# Tuning a nanobody against an MTTase domain

A methionine, with its flexible, greasy side chain, sits among the helical residues of our target, the MTTase N-terminal domain of tRNA-2-methylthio-N(6)-dimethylallyladenosine synthase from Acetivibrio thermocellus. The binder is a 119-residue nanobody. All structures and binding outcomes here come from computation, not measurement.

Target: KLYCLNTFGCQMNEHDSEKLAGMLAEMGYAETDNVNESDLVIYNTCCVRENAELKVYGHLGMLKPLKNQKPDLVIAVCGCMMQQPEVVEHIKKTYSHVDLIFGTHNLYKFPELLYSAMD

Starting nanobody: EVQLVESGGGLVQPGGSLTLSCAASGSTISGYAMAWYRQAPGKKRELVAGIDDDGWTIYMDSVKGRFTISRDNAKNSVYLQMNSLRAEDTAVYYCAAIKTTYYGFTDYWGQGTLVTVSS

The two are predicted to dock like this:
């Protein structure tokens, strides 16, 4: 299985991206930068920049046609932006093609969350 | 609200080049993420290249180094420069405009332009 990890950010969330990559390697995933062949696309987001929200939404918009053609694709959004319950509920409501949303406090749960989303 | 018209498709020999154009009307593409997709006969539509309003780009691996997406907001147009064309690039190419906001996203599609790579 292949994953595409996109880190929007700051120095803090690069460390979280390294942890995610480590977990994915242990789960048997290999990294790719080709979203068309990915089984999993992850956005690791930064909450300290005002335009980060709009950038994430723009990327999710570019992925909707791909998800329509590849329904088994898993799309995940994480990072400190997802620590805001208001933002999480908004994404769930507005960007229903996103399969997983988790914050930095829940990073350790990622393998469990991913397996549940694939059911 | 935005209408997209692709042009520049045609028959080209392997190793040749084409430039696809996507002209937008009805609204400016400023604020939109723009993308090229393609669909070969009997295959699913796939992302080829994308470009956000800030110029951040993504490419599928098979076209990296050969294709270049660009945008010209002043001319309300998006381009795909295709070099070193291969038979596998034969497809109908579609331009897409994706507007994302806090409240959601809307995507717009052109009718497509056919590219045939054949000797």

Numbering runs sequentially along each chain, without an antibody scheme. Swaps are always in the binder, and each variant is built on and compared with the best design so far, the reference.

## The loops facing the target

Q: Should T100V be considered a gain-of-binding variant? Thr100 lies in CDR3, and its contacts are unknown because the starting nanobody cannot be placed reliably on the target.

A: No, it loses predicted binding. The placement stays uncertain, so no contact explains why.

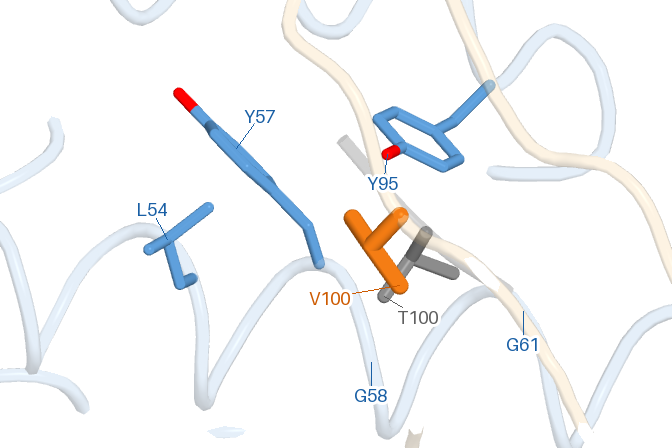
T100V near target Leu54, Tyr57 and Gly58, with the old side chain gray, the new one orange and target residues blue. Here and below, any dashes link polar atoms that lie close in one sampled model; a bond that most other predictions lack is treated as absent in the text.

Q: Does G50I, at a CDR2 glycine with no established contacts, favour binding or disfavour it?

A: Disfavours it, by prediction. Isoleucine adds bulk and restricts the backbone, but without a dependable pose the cause remains open.

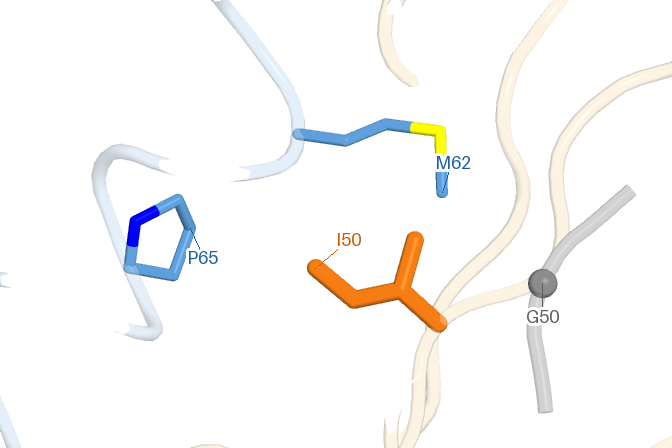
G50I with target Met62 and Pro65.

Q: Before I put F105D on the order sheet, tell me: does it hurt binding? The partners of this CDR3 phenylalanine are also unknown.

A: Yes, predicted binding suffers. An aromatic ring becomes a charge, again with no trustworthy interface to interpret.

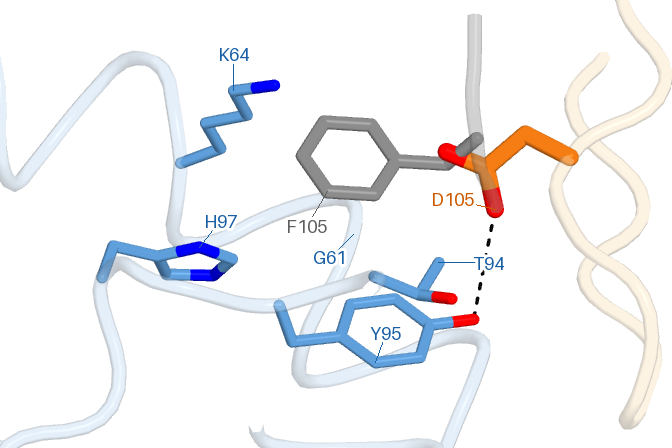
F105D near target Lys64, Tyr95 and His97.

Q: Should A33L+T100V be considered a gain-of-binding variant? Neither Ala33 in CDR1 nor Thr100 in CDR3 has assignable contacts.

A: Yes, it gains greatly in predicted binding and becomes the reference. A definite pose appears, with binder Leu33 against target Gly58 and Met62, and binder Val100 against target Leu54 and Tyr57. Since T100V alone does worse, A33L makes the difference, though it may need the valine alongside. Glycine leaves room on a helix surface, which leucine probably fills better than alanine.

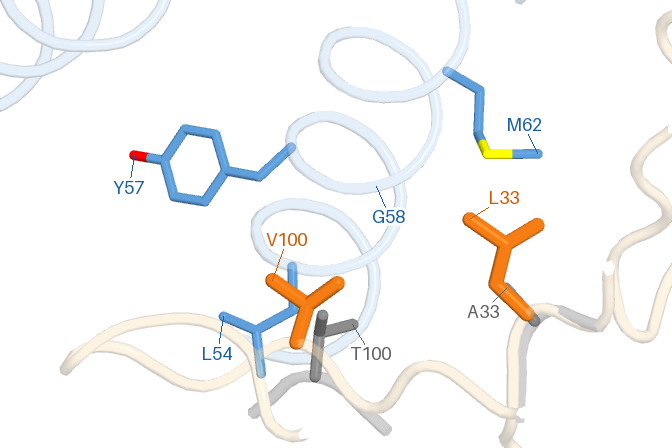
A33L+T100V with target Leu54, Tyr57, Gly58 and Met62, the old binder laid onto the new pose.

## Around target Met62 and out to the rim

Q: Does I58L favour binding or disfavour it? In CDR2, Ile58 nestles against target Val35, Met62, Leu63 and Leu66.

A: Strongly disfavours it in the prediction, and the pose becomes unreliable. Leucine is just as large and greasy but branches one carbon farther out, so shape probably matters here.

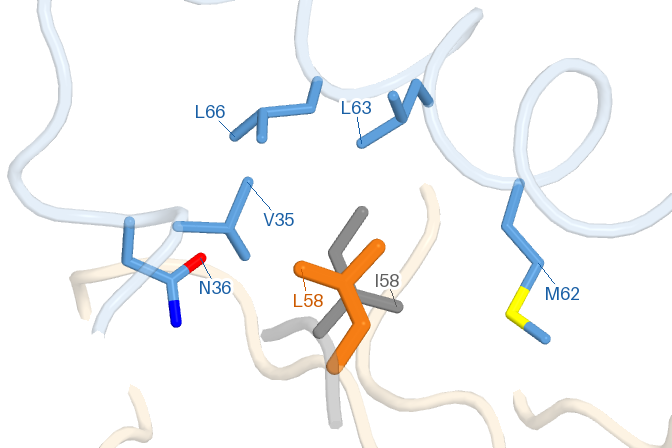
I58L among target Val35, Met62, Leu63 and Leu66.

Q: Before I order F105D on this reference, does it hurt binding? Binder Phe105 now just grazes target Tyr57 and Tyr95.

A: No, it is actually predicted to help, and it is carried forward. Asp105 makes no lasting target contact, so contacts do not explain the gain. The same swap hurts the starting design, showing how an outcome can depend on the surrounding sequence.

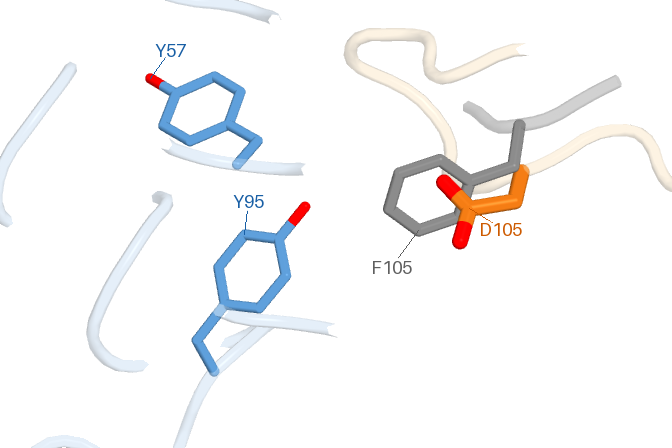
F105D with target Tyr57 and Tyr95.

Q: Should L33V+Y59L be considered a gain-of-binding variant? Binder Leu33 rests on target Gly58 and Met62, while Tyr59 in CDR2 makes a backbone hydrogen bond to target Asn36.

A: No, predicted binding drops sharply and no clear pose remains. Valine may be too short to reach the helix, or the tyrosine ring may be missed; the pair cannot separate these possibilities.

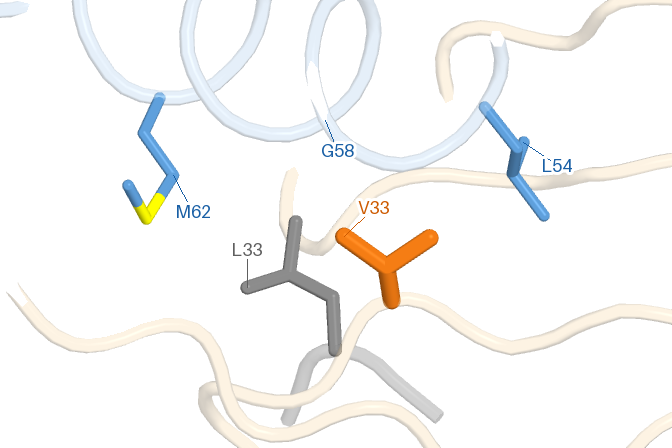
L33V with target Leu54, Gly58 and Met62.

Q: Does I58V favour binding or disfavour it? It trims the isoleucine touching target Val35, Met62, Leu63 and Leu66.

A: Neither, it seems from the prediction, so the reference stands. Valine retains target Val35 and Met62, while binder Trp56 picks up target Leu63. Unlike leucine, valine shares isoleucine's branch next to the backbone, which may be why it is tolerated.

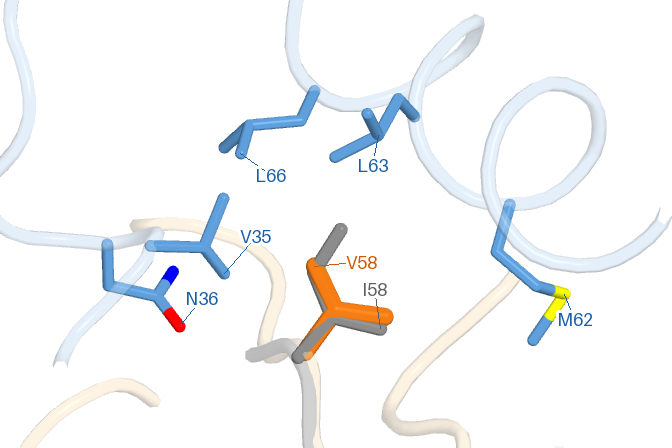
I58V among target Val35, Met62, Leu63 and Leu66.

Q: Before I put I58M+Y102L on the order sheet, does it hurt binding? Binder Ile58 occupies that same hydrophobic patch, and Tyr102 in CDR3 lies against target Glu53 and Leu54.

A: Yes, computed binding suffers. Binder Met58 keeps the patch except for target Leu63, and binder Leu102 touches target Leu54 and Tyr57 but not Glu53. Losing either the branch or the ring could be responsible.

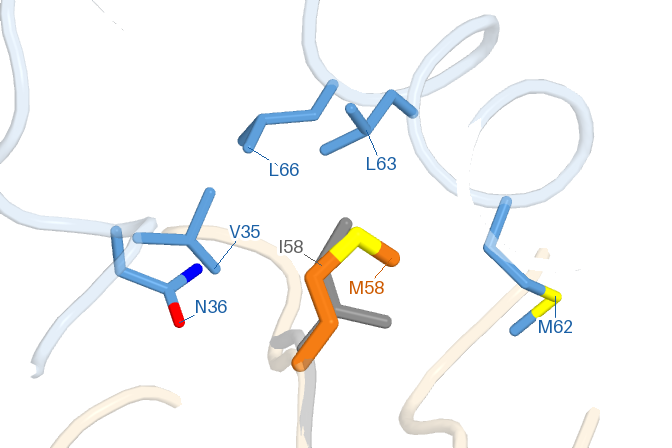
I58M among target Val35, Met62, Leu63 and Leu66.

## Along the target helix from Glu53

Q: Should T101P be considered a gain-of-binding variant? Thr101 in CDR3 only brushes target Leu54.

A: No, the predicted loss is large. The nanobody shifts, the proline skims target Thr94, and binder Tyr102 leaves target Glu53. Proline constrains the backbone and probably reshapes the loop, so even a position with little contact can matter.

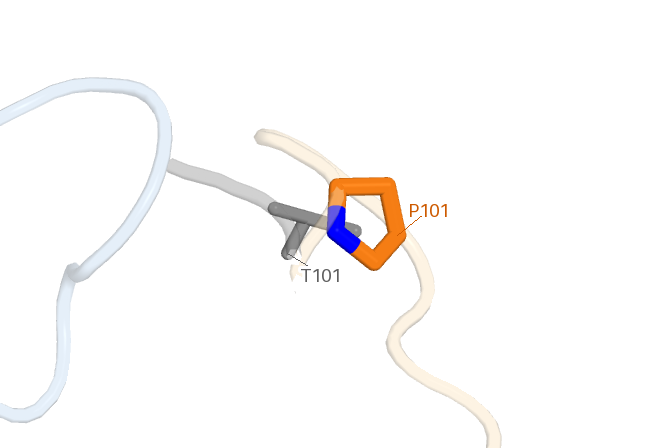
T101P, with the old binder laid onto the new pose and no target residue close enough to draw.

Q: Does Y102E favour binding or disfavour it? It replaces the ring resting on target Glu53 and Leu54.

A: Disfavours it, as modelled. The new glutamate keeps only a faint touch on target Leu54. It offers less packing surface and may be repelled by target Glu53.

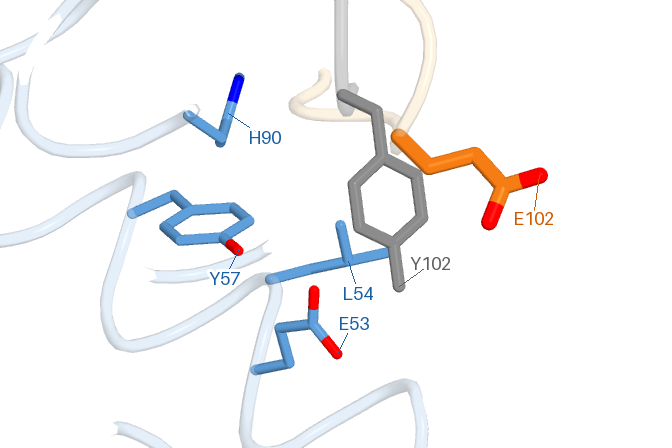
Y102E with target Glu53, Leu54, Tyr57 and His90.

Q: Before I order D54Q, tell me: does it hurt binding? Asp54 in CDR2 sits against target Lys55 and forms a salt bridge with it.

A: Yes, predicted binding suffers badly, and the pose is no longer dependable. Glutamine can hydrogen-bond but is neutral, which suggests the charge pairing is important.

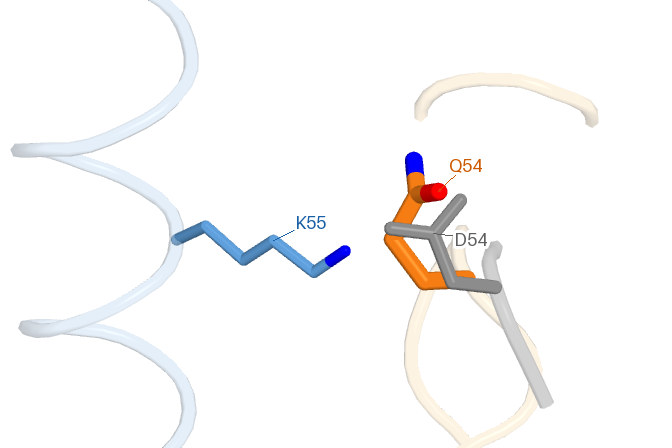
D54Q with target Lys55, the variant laid onto the earlier design's pose.

Q: Should W56S be considered a gain-of-binding variant? Trp56 in CDR2 covers target His59 and Met62.

A: No, it loses heavily in predicted binding and has no settled placement. A small, polar serine presumably cannot replace the broad ring surface.

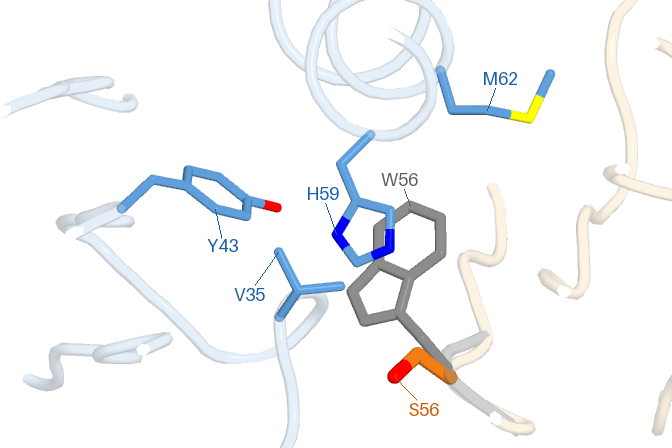
W56S with target Val35, Tyr43, His59 and Met62, the variant laid onto the earlier design's pose.

Q: Does L33M, at the leucine touching target Gly58 and Met62, favour binding or disfavour it?

A: Neither, the prediction suggests, and leucine stays. Methionine keeps both partners and adds target His59. Either of these longer hydrophobic side chains seems to fill the space, and an extra contact need not bring a gain.

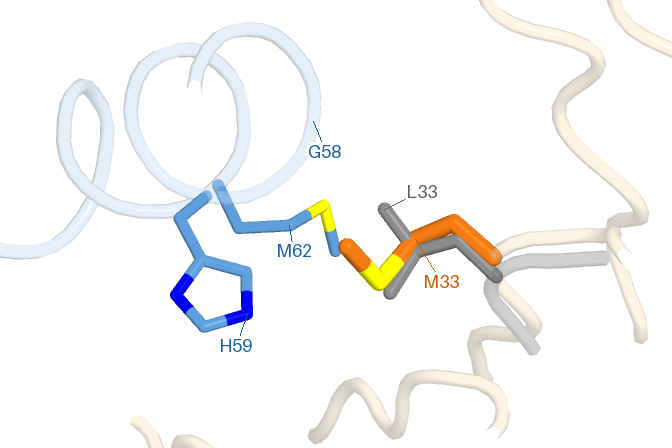
L33M with target Gly58, His59 and Met62.

Q: Before D52Q+T101V goes on the order sheet, does it hurt binding? Asp52 in CDR2 hydrogen-bonds to target His59, and binder Thr101 lightly touches target Leu54.

A: Yes, computed binding falls steeply, leaving no reliable pose. The longer, uncharged glutamine may spoil the polar contact, but neither swap is tested alone, so the valine could also be responsible.

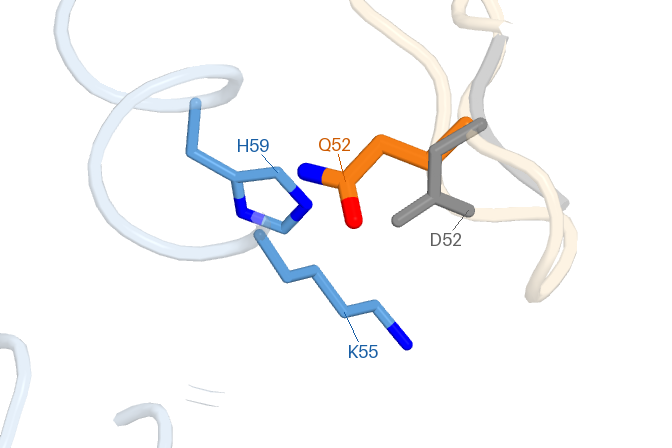
D52Q with target Lys55 and His59, the variant laid onto the earlier design's pose.

Q: Should Y102V be considered a gain-of-binding variant? The tyrosine's partners are again target Glu53 and Leu54.

A: No, predicted binding is about level, and tyrosine stays. Valine makes only glancing contact with target Glu53, Leu54 and His90. The ring therefore looks dispensable, and glutamate's penalty here more likely reflects its charge than lost packing.

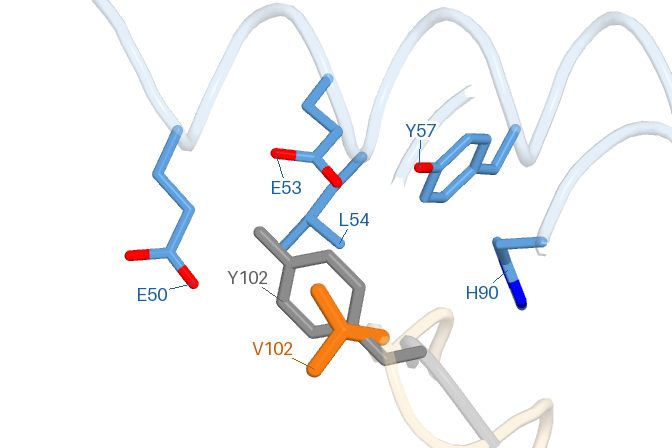
Y102V near target Glu53, Leu54 and His90.

## The target's loops and their neighbours

Q: Does Y59W favour binding or disfavour it? Binder Tyr59 meets target Asn36 through a backbone hydrogen bond.

A: Favours it, by prediction, and this becomes the reference. Tryptophan keeps the bond and lies against target Asn34 and Asn36, so its larger ring probably covers this loop better. Nearby, binder Thr57 gains a backbone hydrogen bond to target Asn36, while binder Lys64 loses touch with that residue. Contact with target Val35 passes from binder Ile58 to Trp56.

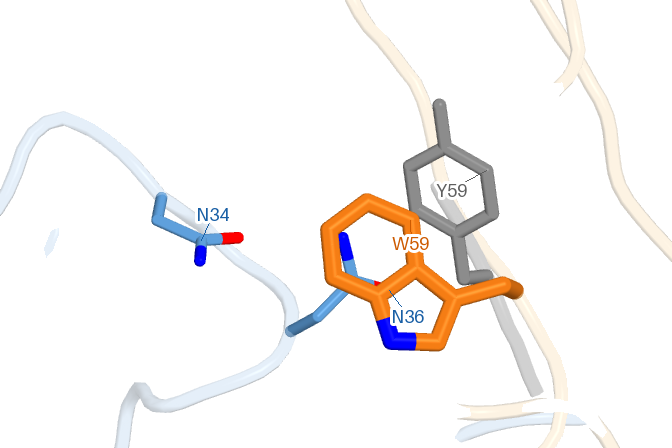
Y59W with target Asn34 and Asn36.

Q: Before I order Y103R, does it hurt binding? Tyr103 in CDR3 just reaches target Arg49.

A: No, it is predicted to be essentially neutral, and it is not kept. The new arginine finds no steady partner, and binder Val100 loses contact with target Gly58. The tyrosine apparently contributes little.

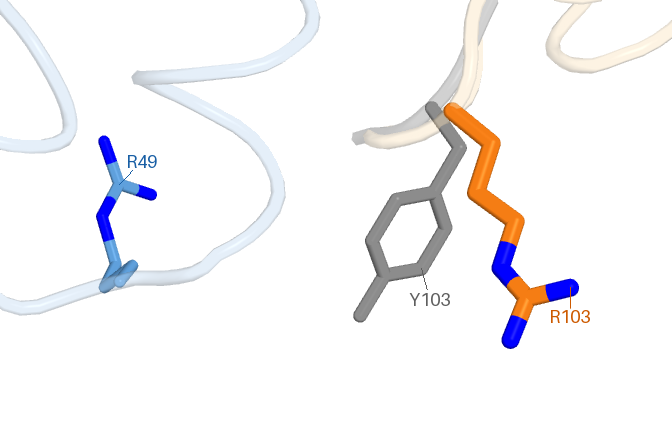
Y103R with target Arg49.

Q: Should I58V be considered a gain-of-binding variant on this reference, where binder Ile58 leans only on target Met62?

A: No, modelled binding is again about the same, and isoleucine stays. Valine preserves that contact, consistent with either beta-branched side chain fitting here.

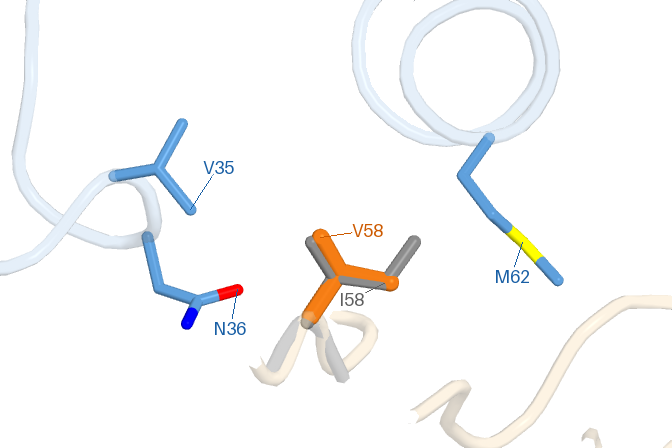
I58V with target Val35, Asn36 and Met62.

## The whole interface

The best design of the series is A33L+Y59W+T100V+F105D. It ranks far above the start in predicted binding, with a confidently modelled interface.

Final nanobody: EVQLVESGGGLVQPGGSLTLSCAASGSTISGYLMAWYRQAPGKKRELVAGIDDDGWTIWMDSVKGRFTISRDNAKNSVYLQMNSLRAEDTAVYYCAAIKVTYYGDTDYWGQGTLVTVSS

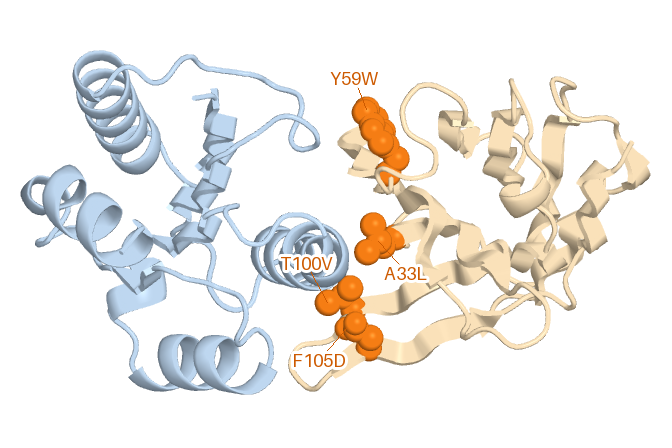
The final complex, with the target pale blue, the binder pale orange and side chains that differ from the start as orange spheres.

The predictions favour a hydrophobic cover over target Gly58 and Met62. On the binder, that means leucine or methionine at 33, tryptophan at 56, and isoleucine or valine at 58. Beside it, they favour keeping binder Asp52 and Asp54: both form salt bridges with target Lys55 in the final model, and Asp52 also hydrogen-bonds to target His59.

Around this core, binder Trp59 suits the target's Asn34 and Asn36, joining binder Thr57 in backbone hydrogen bonds to Asn36. Binder Val100 meets target Leu54, Tyr57 and Gly58, though its own benefit is unproven. Binder position 102 accepts tyrosine or valine, and aspartate is favoured at 105 once A33L+T100V is present. The untested framework residues Leu47, Met60 and Asp61 extend the interface toward target Pro65, Leu66 and Gln69.

The predictions argue against neutral glutamine at binder position 54, small serine at 56, leucine at 58, proline at 101, and a negative charge at 102 beside target Glu53.